# Side-chain swaps in a nanobody against an ArsR family regulator

The starting design is a 116-residue nanobody, modelled against a DNA-binding ArsR family transcriptional regulator from Acidobacteriaceae. All structures and outcomes here come from prediction, and none from the bench.

Target: MPRSQQALSLTQVHLISRAIADETRFQILELIYRDGPMIVGSISGQLSVTAATTSHHVRELARADLISVTKDRQYRLLTGRHSTWRAYLSRLSNLAGDAPPSQDSLQIAVAEHTCISGLPC

Starting nanobody: EVKLVESGGGLVQPGGSLRLSCAASGSISSAIIMGWYRQTPGKQRDLVADIHSDGTTDYGDSVKGRFTISRDNTKNTVYLQMNSLKPEDTAVYYCYGFWSNGKVYWGQGTQVTVSS

In silico complex, binder last:
């Protein structure tokens, strides 16, 4: 396993969580990851958002290291930082325990129903 | 307007190597970034590698250490050396570039298939 996936600090996890909490900002993130690399102007043309709103959200995503911004004169190229996103998902997956719900949870539920369905309790 | 033409794709065995080339119709001295994305059917594009005009490189996590991007300004070409290829590297590989005129150009893609 690459060490970079285990290197995210709690602070970085918090920054990413705040960055993706806004619905519009998440839609912008999805567009950059799906159709990127792309310039900032393409976002305003594809979403019903102003240039000022787009610039704000891009800044927040870049602060969270979810995208990279390359500037040349008046143009800004947006590139998704997929490694940051994967590291974030890995940290959340570790918190969730990685495994599907245990068979023990299902067995407990079945035992309750078995008592009702087949036998006097 | 810049045209980008990929070459070097094909079928290769696991553990093998390929070298992709991306030839530009104009000078790449004006390219701020050039690089490669790849896409498998039903999935989003993934960054493979890019190289900035200052020589700085960036790699996707899954290819770091196995792939090397380079540029040759005299041939107006960017290369992707792909070593230790795995079945999950199977994809269409697209060249892209961001030029100082603010435009992003894409190639048509070249298929890479890693299969025994």
């Amino acid at each position: 396993m690459p060490r970079s996936q285990q290197a995210l600090s709690l602070t970085q996890v918090h920054l990413i969580s705040r960055a993706i909490a806004d619905e519009t900002r998440f839609q912008i993130l999805e567009l950059i990851y799906r159709d990127g690399p792309m310039i900032v102007g393409s976002i305003s043309g594809q979403l019903s958002v102003t240039a000022a709103t787009t610039s704000h959200h891009v800044r927040e995503l870049a602060r969270a290291d979810l995208i990279s911004v390359t500037k040349d004169r008046q143009y800004r190229l947006l590139t998704g930082r997929h490694s940051t996103w994967r590291a974030y998902l890995s940290r959340l997956s570790n918190l969730a325990g990685d495994a599907p719900p245990s068979q023990d949870s299902l067995q407990i539920a079945v035992a309750e129903h078995t008592c009702i369905s087949g036998l006097p309790c | 307007e810049v045209k980008l033409v990929e070459s070097g794709g094909g079928l290769v065995q696991p553990g093998g190597s390929l070298r992709l080339s991306c030839a530009a119709s104009g000078s790449i001295s004006s390219a701020i970034i050039m690089g490669w994305y790849r896409q498998t059917p039903g999935k989003q594009r993934d960054l493979v590698a890019d190289i900035h005009s200052d020589g700085t490189t960036d790699y996707g996590d899954s290819v770091k250490g196995r792939f090397t991007i380079s540029r040759d300004n005299t041939k107006n070409t960017v290369y992707l050396q792909m070593n230790s290829l795995k079945p999950e590297d199977t994809a269409v590989y697209y060249c892209y570039g961001f030029w100082s005129n603010g435009k992003v150009y894409w190639g048509q893609g070249t298929q890479v298939t890693v299969s025994s």

Numbering is sequential along each chain, not an antibody scheme. The nanobody uses its framework as well as its loops. Tyr37, Tyr96 and Trp106 gather around target Pro37, with Trp106 also reaching target Gly36. In CDR3, Phe98 lies against target Asp72, Tyr75 and Leu77, and CDR1's Ile32 meets the same Asp72. On the target's helices, framework Gln44 touches Arg34, Asp61 touches Ser83, and Asp46 forms a salt bridge with Arg86.

Every swap is in the nanobody. Each trial is compared with the reference, meaning the best design so far.

## Trial 1: Ile32→Gln/Tyr96→Gly

Ile32 rests on target Asp72, and Tyr96 on target Pro37. The variant is a poorer predicted binder, with no reliable placement on the target. Glycine removes a ring from beside the proline, a plausible cost, though the glutamine may contribute too.

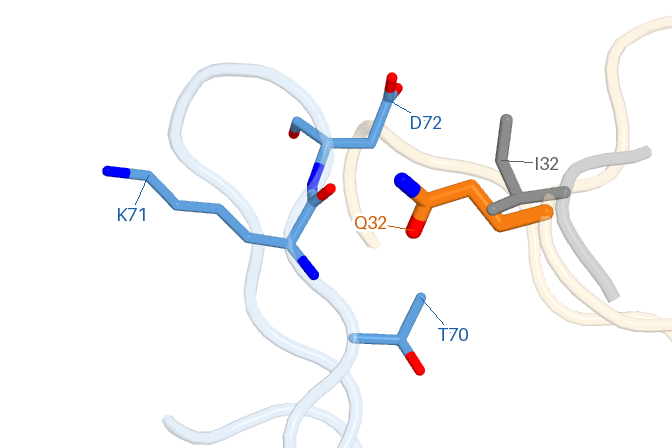
Ile32→Gln overlaid on the reference pose near target Thr70, Lys71 and Asp72, with the old side chain gray, the new one orange and target residues blue. Each close-up shows one of several predicted models, with close polar atoms joined by dashes; the description keeps to bonds found in a majority of the models.

## Trial 2: Phe98→Val/Gly102→Glu

Phe98 covers target Asp72, Tyr75 and Leu77, while Gly102 grazes target Ile39 and Tyr75. This pair is expected to hurt, and the model finds no convincing pose. Valine may be too short for the patch, or glutamate unwelcome beside its nonpolar residues.

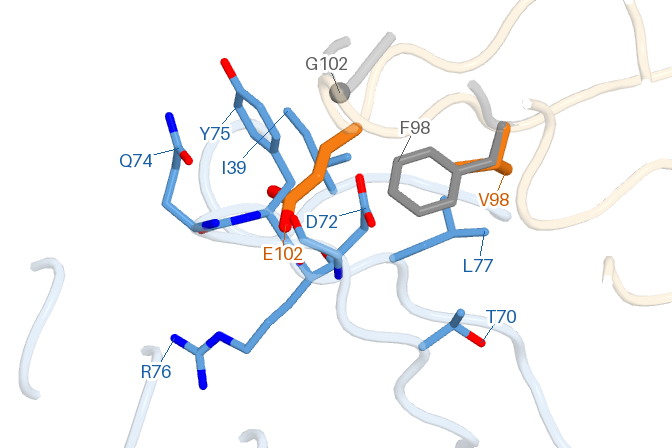
Phe98→Val/Gly102→Glu on the reference pose, with target Ile39, Asp72, Tyr75 and Leu77.

## Trial 3: Ser100→His

Ser100, in CDR3, only brushes the target's Asp72 and Arg73. Predicted affinity increases, and this design becomes the reference.

His100 lies against both residues and hydrogen-bonds to Asp72. Elsewhere, Arg45 gains a hydrogen bond to the backbone of target Gly36, and Phe98 now sits on target Ile39 and Leu77. The imidazole probably fills space that serine leaves open while offering the carboxylate a donor.

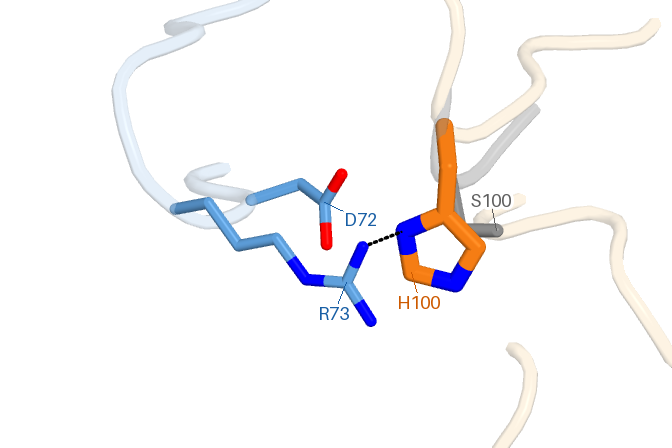
Ser100→His beside target Asp72 and Arg73.

## Trial 4: Phe98→Ile/His100→Ser

Phe98 contacts target Ile39 and Leu77, and His100 bonds to target Asp72. The modelled interface deteriorates sharply, leaving no dependable pose. Serine undoes the previous gain, but the starting design has a pose with serine here, so isoleucine appears to add a cost of its own.

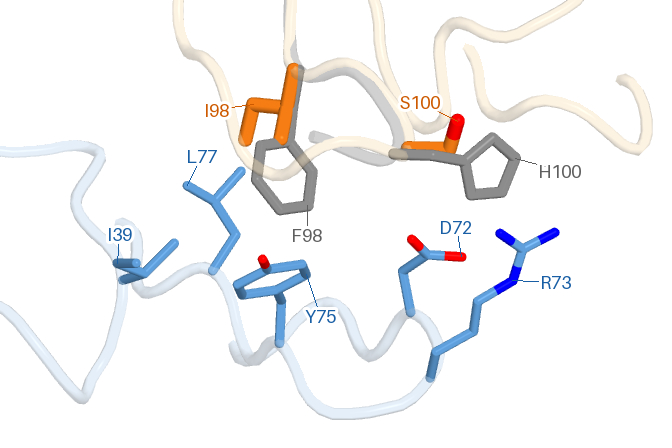
Phe98→Ile/His100→Ser on the reference pose, with target Ile39, Asp72, Arg73 and Leu77.

## Trial 5: Phe98→Leu/Gly102→Leu

Leucines replace the ring on target Ile39 and Leu77 and the glycine skimming target Ile39 and Tyr75. The result is a much poorer predicted binder that the model cannot place confidently. Both replacements are hydrophobic, so shape may matter more here than greasiness.

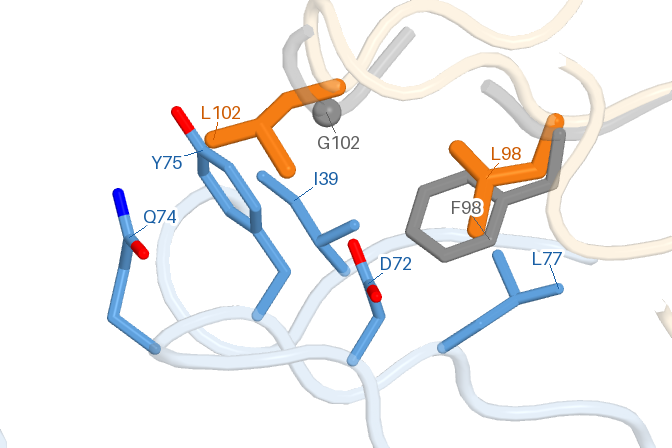
Phe98→Leu/Gly102→Leu on the reference pose, near target Ile39, Tyr75 and Leu77.

## Trial 6: Gly102→Pro/Val104→Leu

Both old residues make only glancing contact, Gly102 with target Ile39 and Tyr75, and Val104 with target Pro37 and Leu77. The pair is computed to be unfavorable, and the pose becomes uncertain. Proline could restrict the CDR3 turn, or leucine could crowd its neighbors.

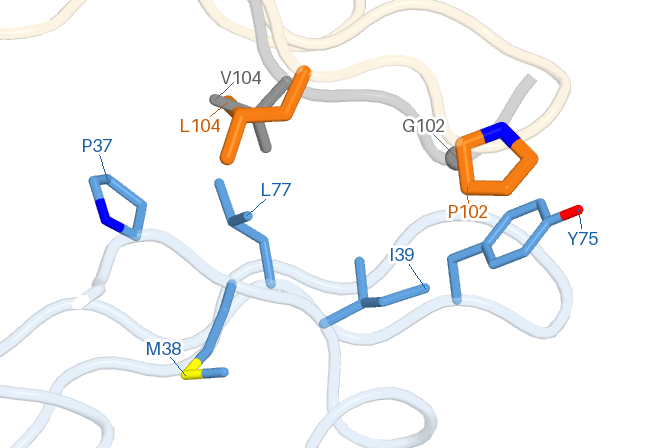
Gly102→Pro/Val104→Leu on the reference pose, near target Pro37, Ile39, Tyr75 and Leu77.

## Trial 7: Phe98→Val/Gly102→Arg

Phe98 rests on target Ile39 and Leu77, with Gly102 at the edge of that patch. Predicted affinity decreases steeply, and no trustworthy pose emerges. Val98 has now fared badly alongside either charge at 102, which casts suspicion on the valine without isolating it.

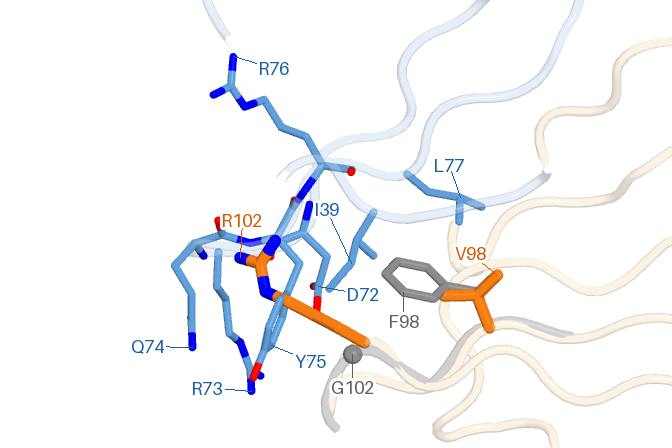
Phe98→Val/Gly102→Arg on the reference pose, with target Ile39, Tyr75 and Leu77.

## Trial 8: His100→Gln

His100 lies along target Asp72 and Arg73 and hydrogen-bonds to the aspartate. The swap is expected to hurt, and the model loses confidence in the placement. Glutamine can also donate a hydrogen bond, so histidine's flat, less flexible side chain probably matters as well.

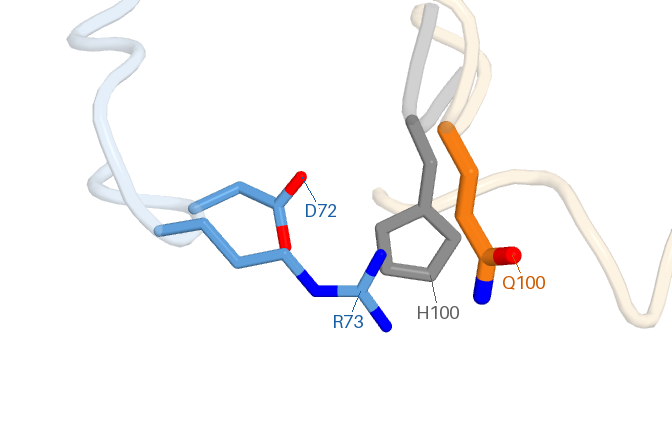
His100→Gln on the reference pose, beside target Asp72 and Arg73.

## Trial 9: His52→Leu/Phe98→Val

His52, in CDR2, just reaches target Thr70, while Phe98 sits on target Ile39 and Leu77. The pair is computed to be strongly unfavorable, with no settled pose. Phe98 has more contact to lose and is the likelier cause.

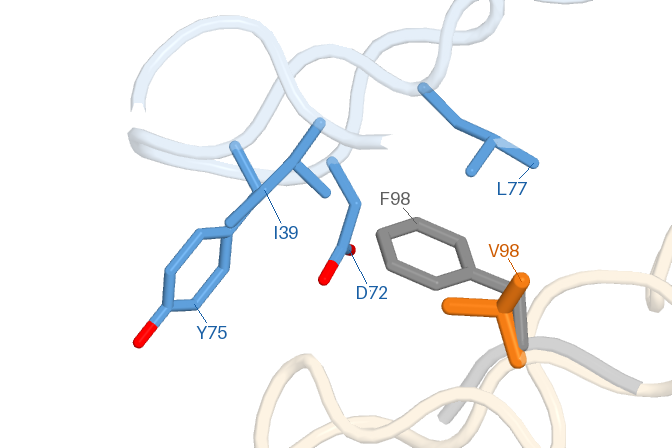
Phe98→Val on the reference pose, with target Ile39, Asp72, Tyr75 and Leu77.

## Trial 10: Phe98→Val/Asn101→Asp

Asn101 lightly touches target Tyr75, next to Phe98's patch on target Ile39 and Leu77. This is a far poorer predicted binder, without a credible placement. The shared valine again looks responsible, so the trial says little about aspartate.

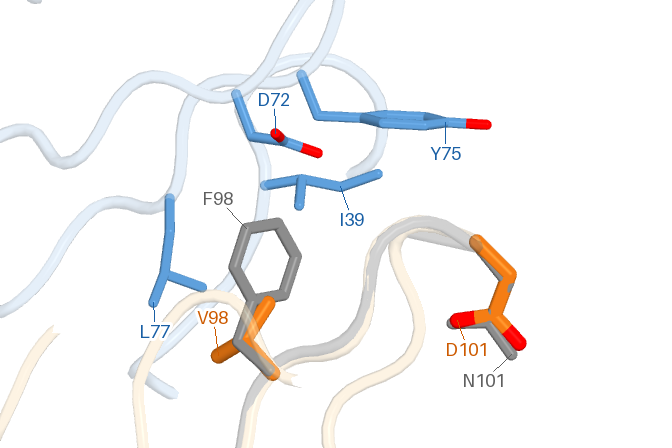
Phe98→Val/Asn101→Asp on the reference pose, near target Ile39, Tyr75 and Leu77.

## Trial 11: Phe98→Ile/Val104→Glu

Phe98 covers target Ile39 and Leu77, and Val104 grazes target Pro37 and Leu77. The modelled interface deteriorates badly, and its geometry is unresolved. Losing the ring and putting a charge beside nonpolar residues could both contribute.

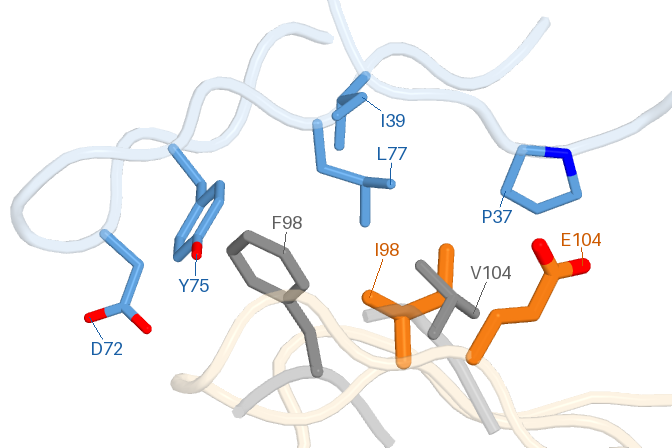
Phe98→Ile/Val104→Glu with target Pro37, Ile39 and Leu77.

## Trial 12: Phe98→Ile/His100→Gln

These swaps replace the ring on target Ile39 and Leu77 and the ring on target Asp72 and Arg73. Predicted affinity decreases greatly, again with no reliable pose. The loss exceeds that from Gln100 alone, suggesting that isoleucine cannot stand in for phenylalanine.

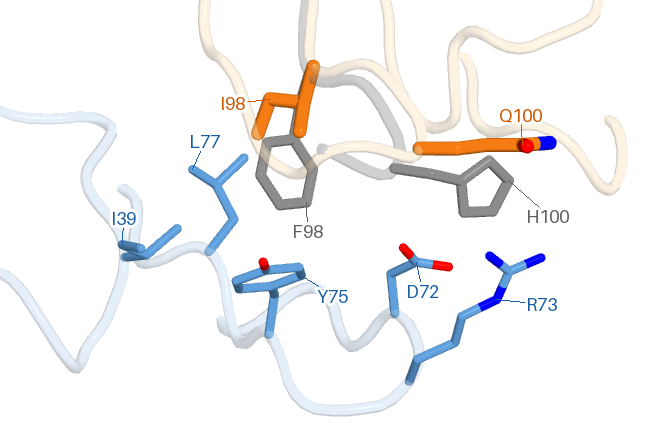
Phe98→Ile/His100→Gln on the reference pose, with target Ile39, Asp72, Arg73 and Leu77.

## Trial 13: Ile32→Val/Tyr96→Phe

Ile32 leans on target Asp72, and Tyr96 on target Pro37. The modelled interface improves, and both swaps join His100 in the new reference.

Val32 and Phe96 keep the same partners, and Asn101 gains a backbone hydrogen bond to target Tyr75. Trimming a methyl and a hydroxyl may let the surfaces settle together while keeping a ring against the proline. Neither swap can be credited separately.

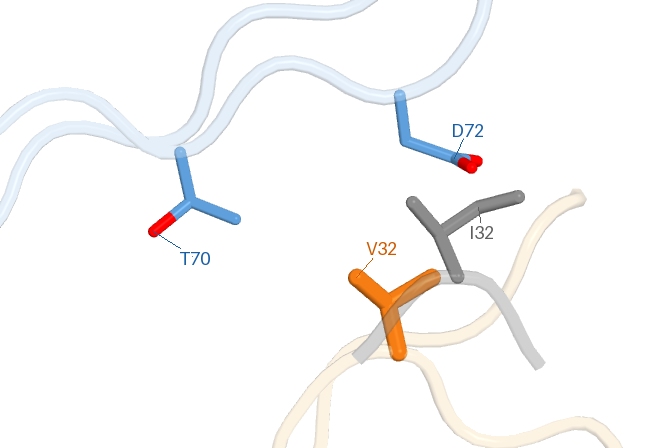
Ile32→Val near target Thr70 and Asp72.

## Trial 14: Phe98→Tyr/Gly102→Arg

Phe98 contacts target Ile39 and Leu77, while Gly102 skims target Ile39 and Tyr75. The variant is a poorer predicted binder.

Tyr98 keeps both contacts and also reaches target Asp72, hydrogen-bonding to it. Arg102 lies against target Ile39 and Tyr75, but Asn101 loses its backbone bond. The added bulk may displace the loop, so extra contacts need not mean a better fit.

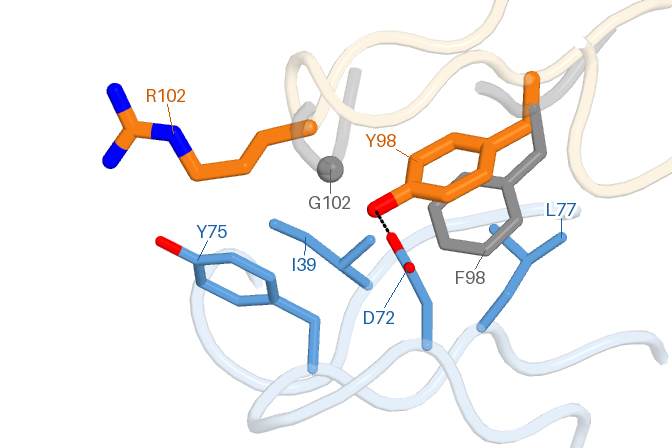
Phe98→Tyr/Gly102→Arg with target Ile39, Asp72, Tyr75 and Leu77.

## Trial 15: His52→Leu

His52 makes only marginal contact with target Thr70. Predicted affinity is essentially unchanged, and the reference keeps its histidine.

Leu52 is just as peripheral. The pose shifts, with Phe98 gaining contact with target Tyr75 and Asn101 losing its bond to that residue. This tolerance supports blaming Val98 in trial 9.

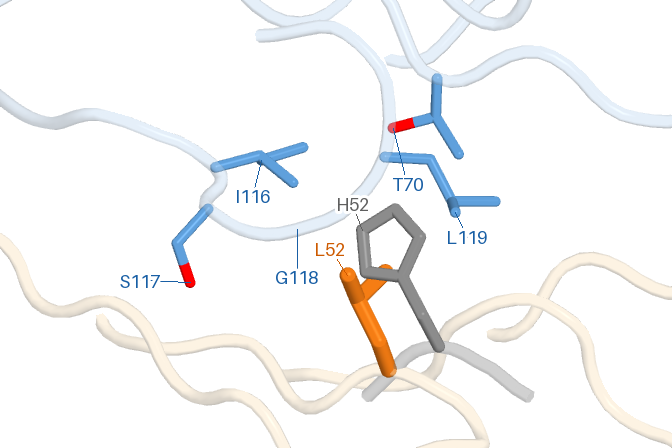
His52→Leu with target Thr70 and the stretch from Ile116 to Leu119.

## Trial 16: Phe98→Tyr

This swap adds only a hydroxyl to the ring lying on target Ile39 and Leu77. It is computed to be unfavorable.

Tyr98 hydrogen-bonds to target Asp72 and keeps Leu77 but leaves Ile39, and the pose moves. Val32 slides from target Asp72 to Thr70, Ile33 meets target Thr79, and Tyr37 bonds to the backbone of target Gly36. Two salt bridges disappear, Asp46 to target Arg86 and Asp58 to target Arg81. Accommodating the hydroxyl seems to cost more elsewhere than its bond returns.

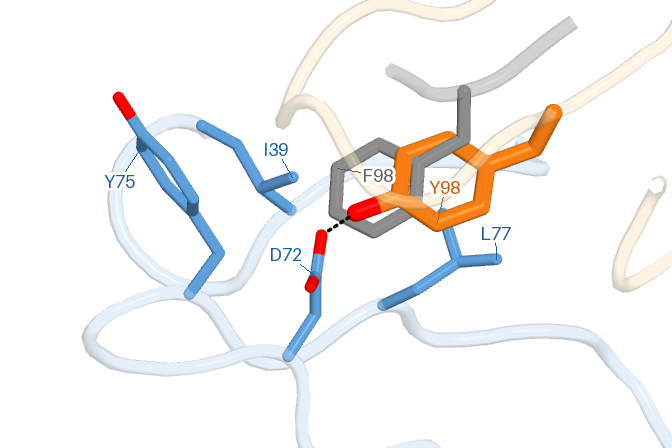
Phe98→Tyr with target Ile39, Asp72, Tyr75 and Leu77.

## Trial 17: His100→Asn/Asn101→Tyr

His100 engages target Asp72 and Arg73, and Asn101 makes a backbone bond to target Tyr75. Together the swaps are expected to hurt considerably.

Asn100 keeps only a backbone hydrogen bond to target Asp72, and Tyr101 merely brushes target Asp72 and Tyr75. The nanobody shifts, and Asp46 loses its salt bridge to target Arg86. Losing the histidine ring fits trial 8, though the bulky tyrosine may share the blame.

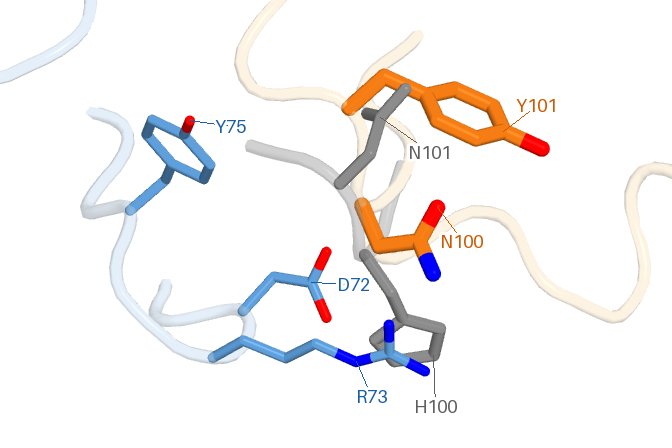
His100→Asn/Asn101→Tyr near target Asp72, Arg73 and Tyr75.

## Trial 18: Asp58→Asn/Asn101→Asp

Asp58, in CDR2, forms a salt bridge with target Arg81, and Asn101 has its backbone bond to target Tyr75. The variant is a better predicted binder and becomes the reference, carrying both swaps.

Asn58 has no consistent target partner, Asp101 keeps the backbone bond, and Phe98 adds contact with target Tyr75. The Arg81 salt bridge appears dispensable, but the contacts do not clearly explain the gain or show which swap provides it.

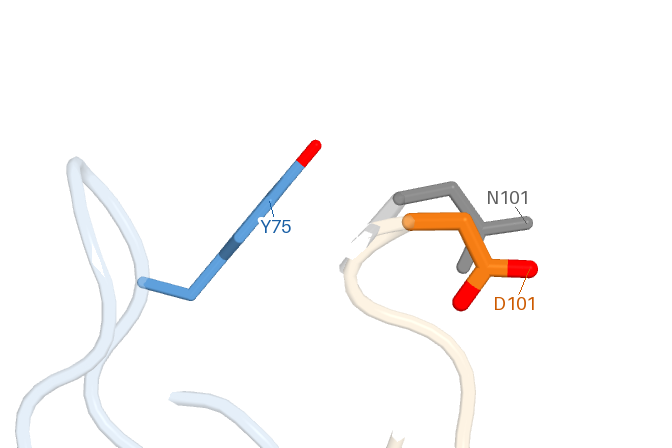
Asn101→Asp beside target Tyr75.

## Trial 19: Phe98→Ala

Phe98 now spans target Ile39, Tyr75 and Leu77. Predicted affinity decreases dramatically, and the model cannot settle on a pose. This lone swap is the clearest sign that the ring anchors the interface, since a methyl would leave the patch largely uncovered.

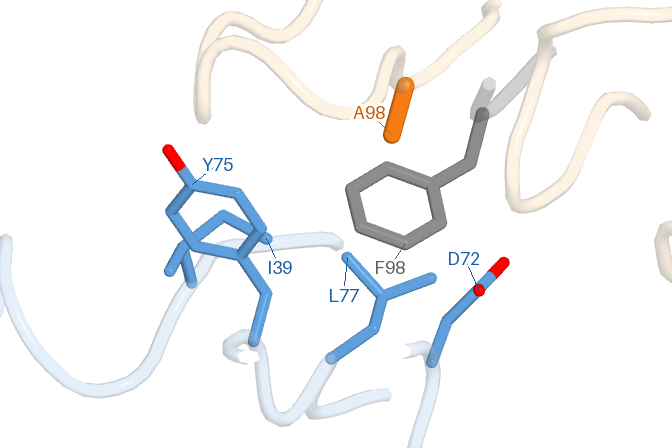
Phe98→Ala on the reference pose, with target Ile39, Asp72, Tyr75 and Leu77.

## The final design

The best design is the one from trial 18, carrying Ile32→Val/Asp58→Asn/Tyr96→Phe/Ser100→His/Asn101→Asp. It is a far better predicted binder than the start, although confidence in its modelled interface is only moderate.

Final nanobody: EVKLVESGGGLVQPGGSLRLSCAASGSISSAVIMGWYRQTPGKQRDLVADIHSDGTTNYGDSVKGRFTISRDNTKNTVYLQMNSLKPEDTAVYYCFGFWHDGKVYWGQGTQVTVSS

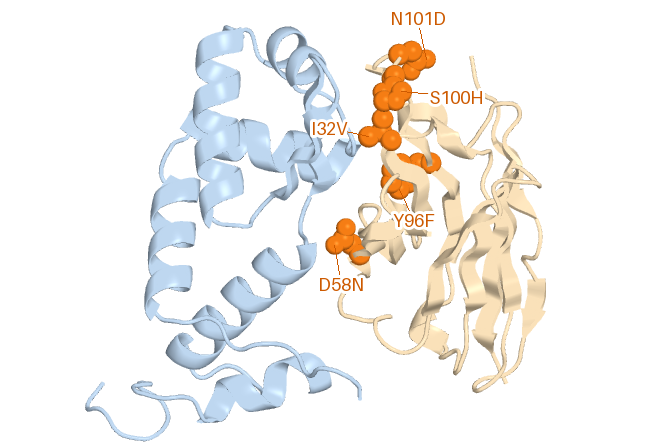
The whole final complex, with the target pale blue, the nanobody pale orange and the side chains that differ from the start as orange spheres.

## What this target wants from a binder

The predictions favor phenylalanine at nanobody position 98, over target Ile39, Tyr75 and Leu77. At 100 they favor histidine, which both lies against the target's Asp72 and Arg73 and hydrogen-bonds to the aspartate. Compact Val32 also rests on target Asp72, and Asp101 holds target Tyr75 through a backbone bond.

Target Pro37 is modelled in a largely aromatic cradle of Tyr37, Phe96, Val104 and Trp106. The framework supplies polar contacts, with Gln44 against target Arg34, Arg45 bonding to the backbone of target Asp35 and Gly36, and Asp46 and Asp61 pairing with target Arg86. Those four nanobody positions are never swapped, so their importance is inferred from the structure alone.

The predictions argue against aliphatic residues or tyrosine at 98, and against serine or amides at 100. Gly102 and Val104 are sensible to keep, though they are only ever changed alongside another swap. Position 52 tolerates leucine, and 58 can do without its charge. Overall, the predictions favor well-fitted rings and conservative adjustments around them over adding bulk or hydrogen bonds for their own sake.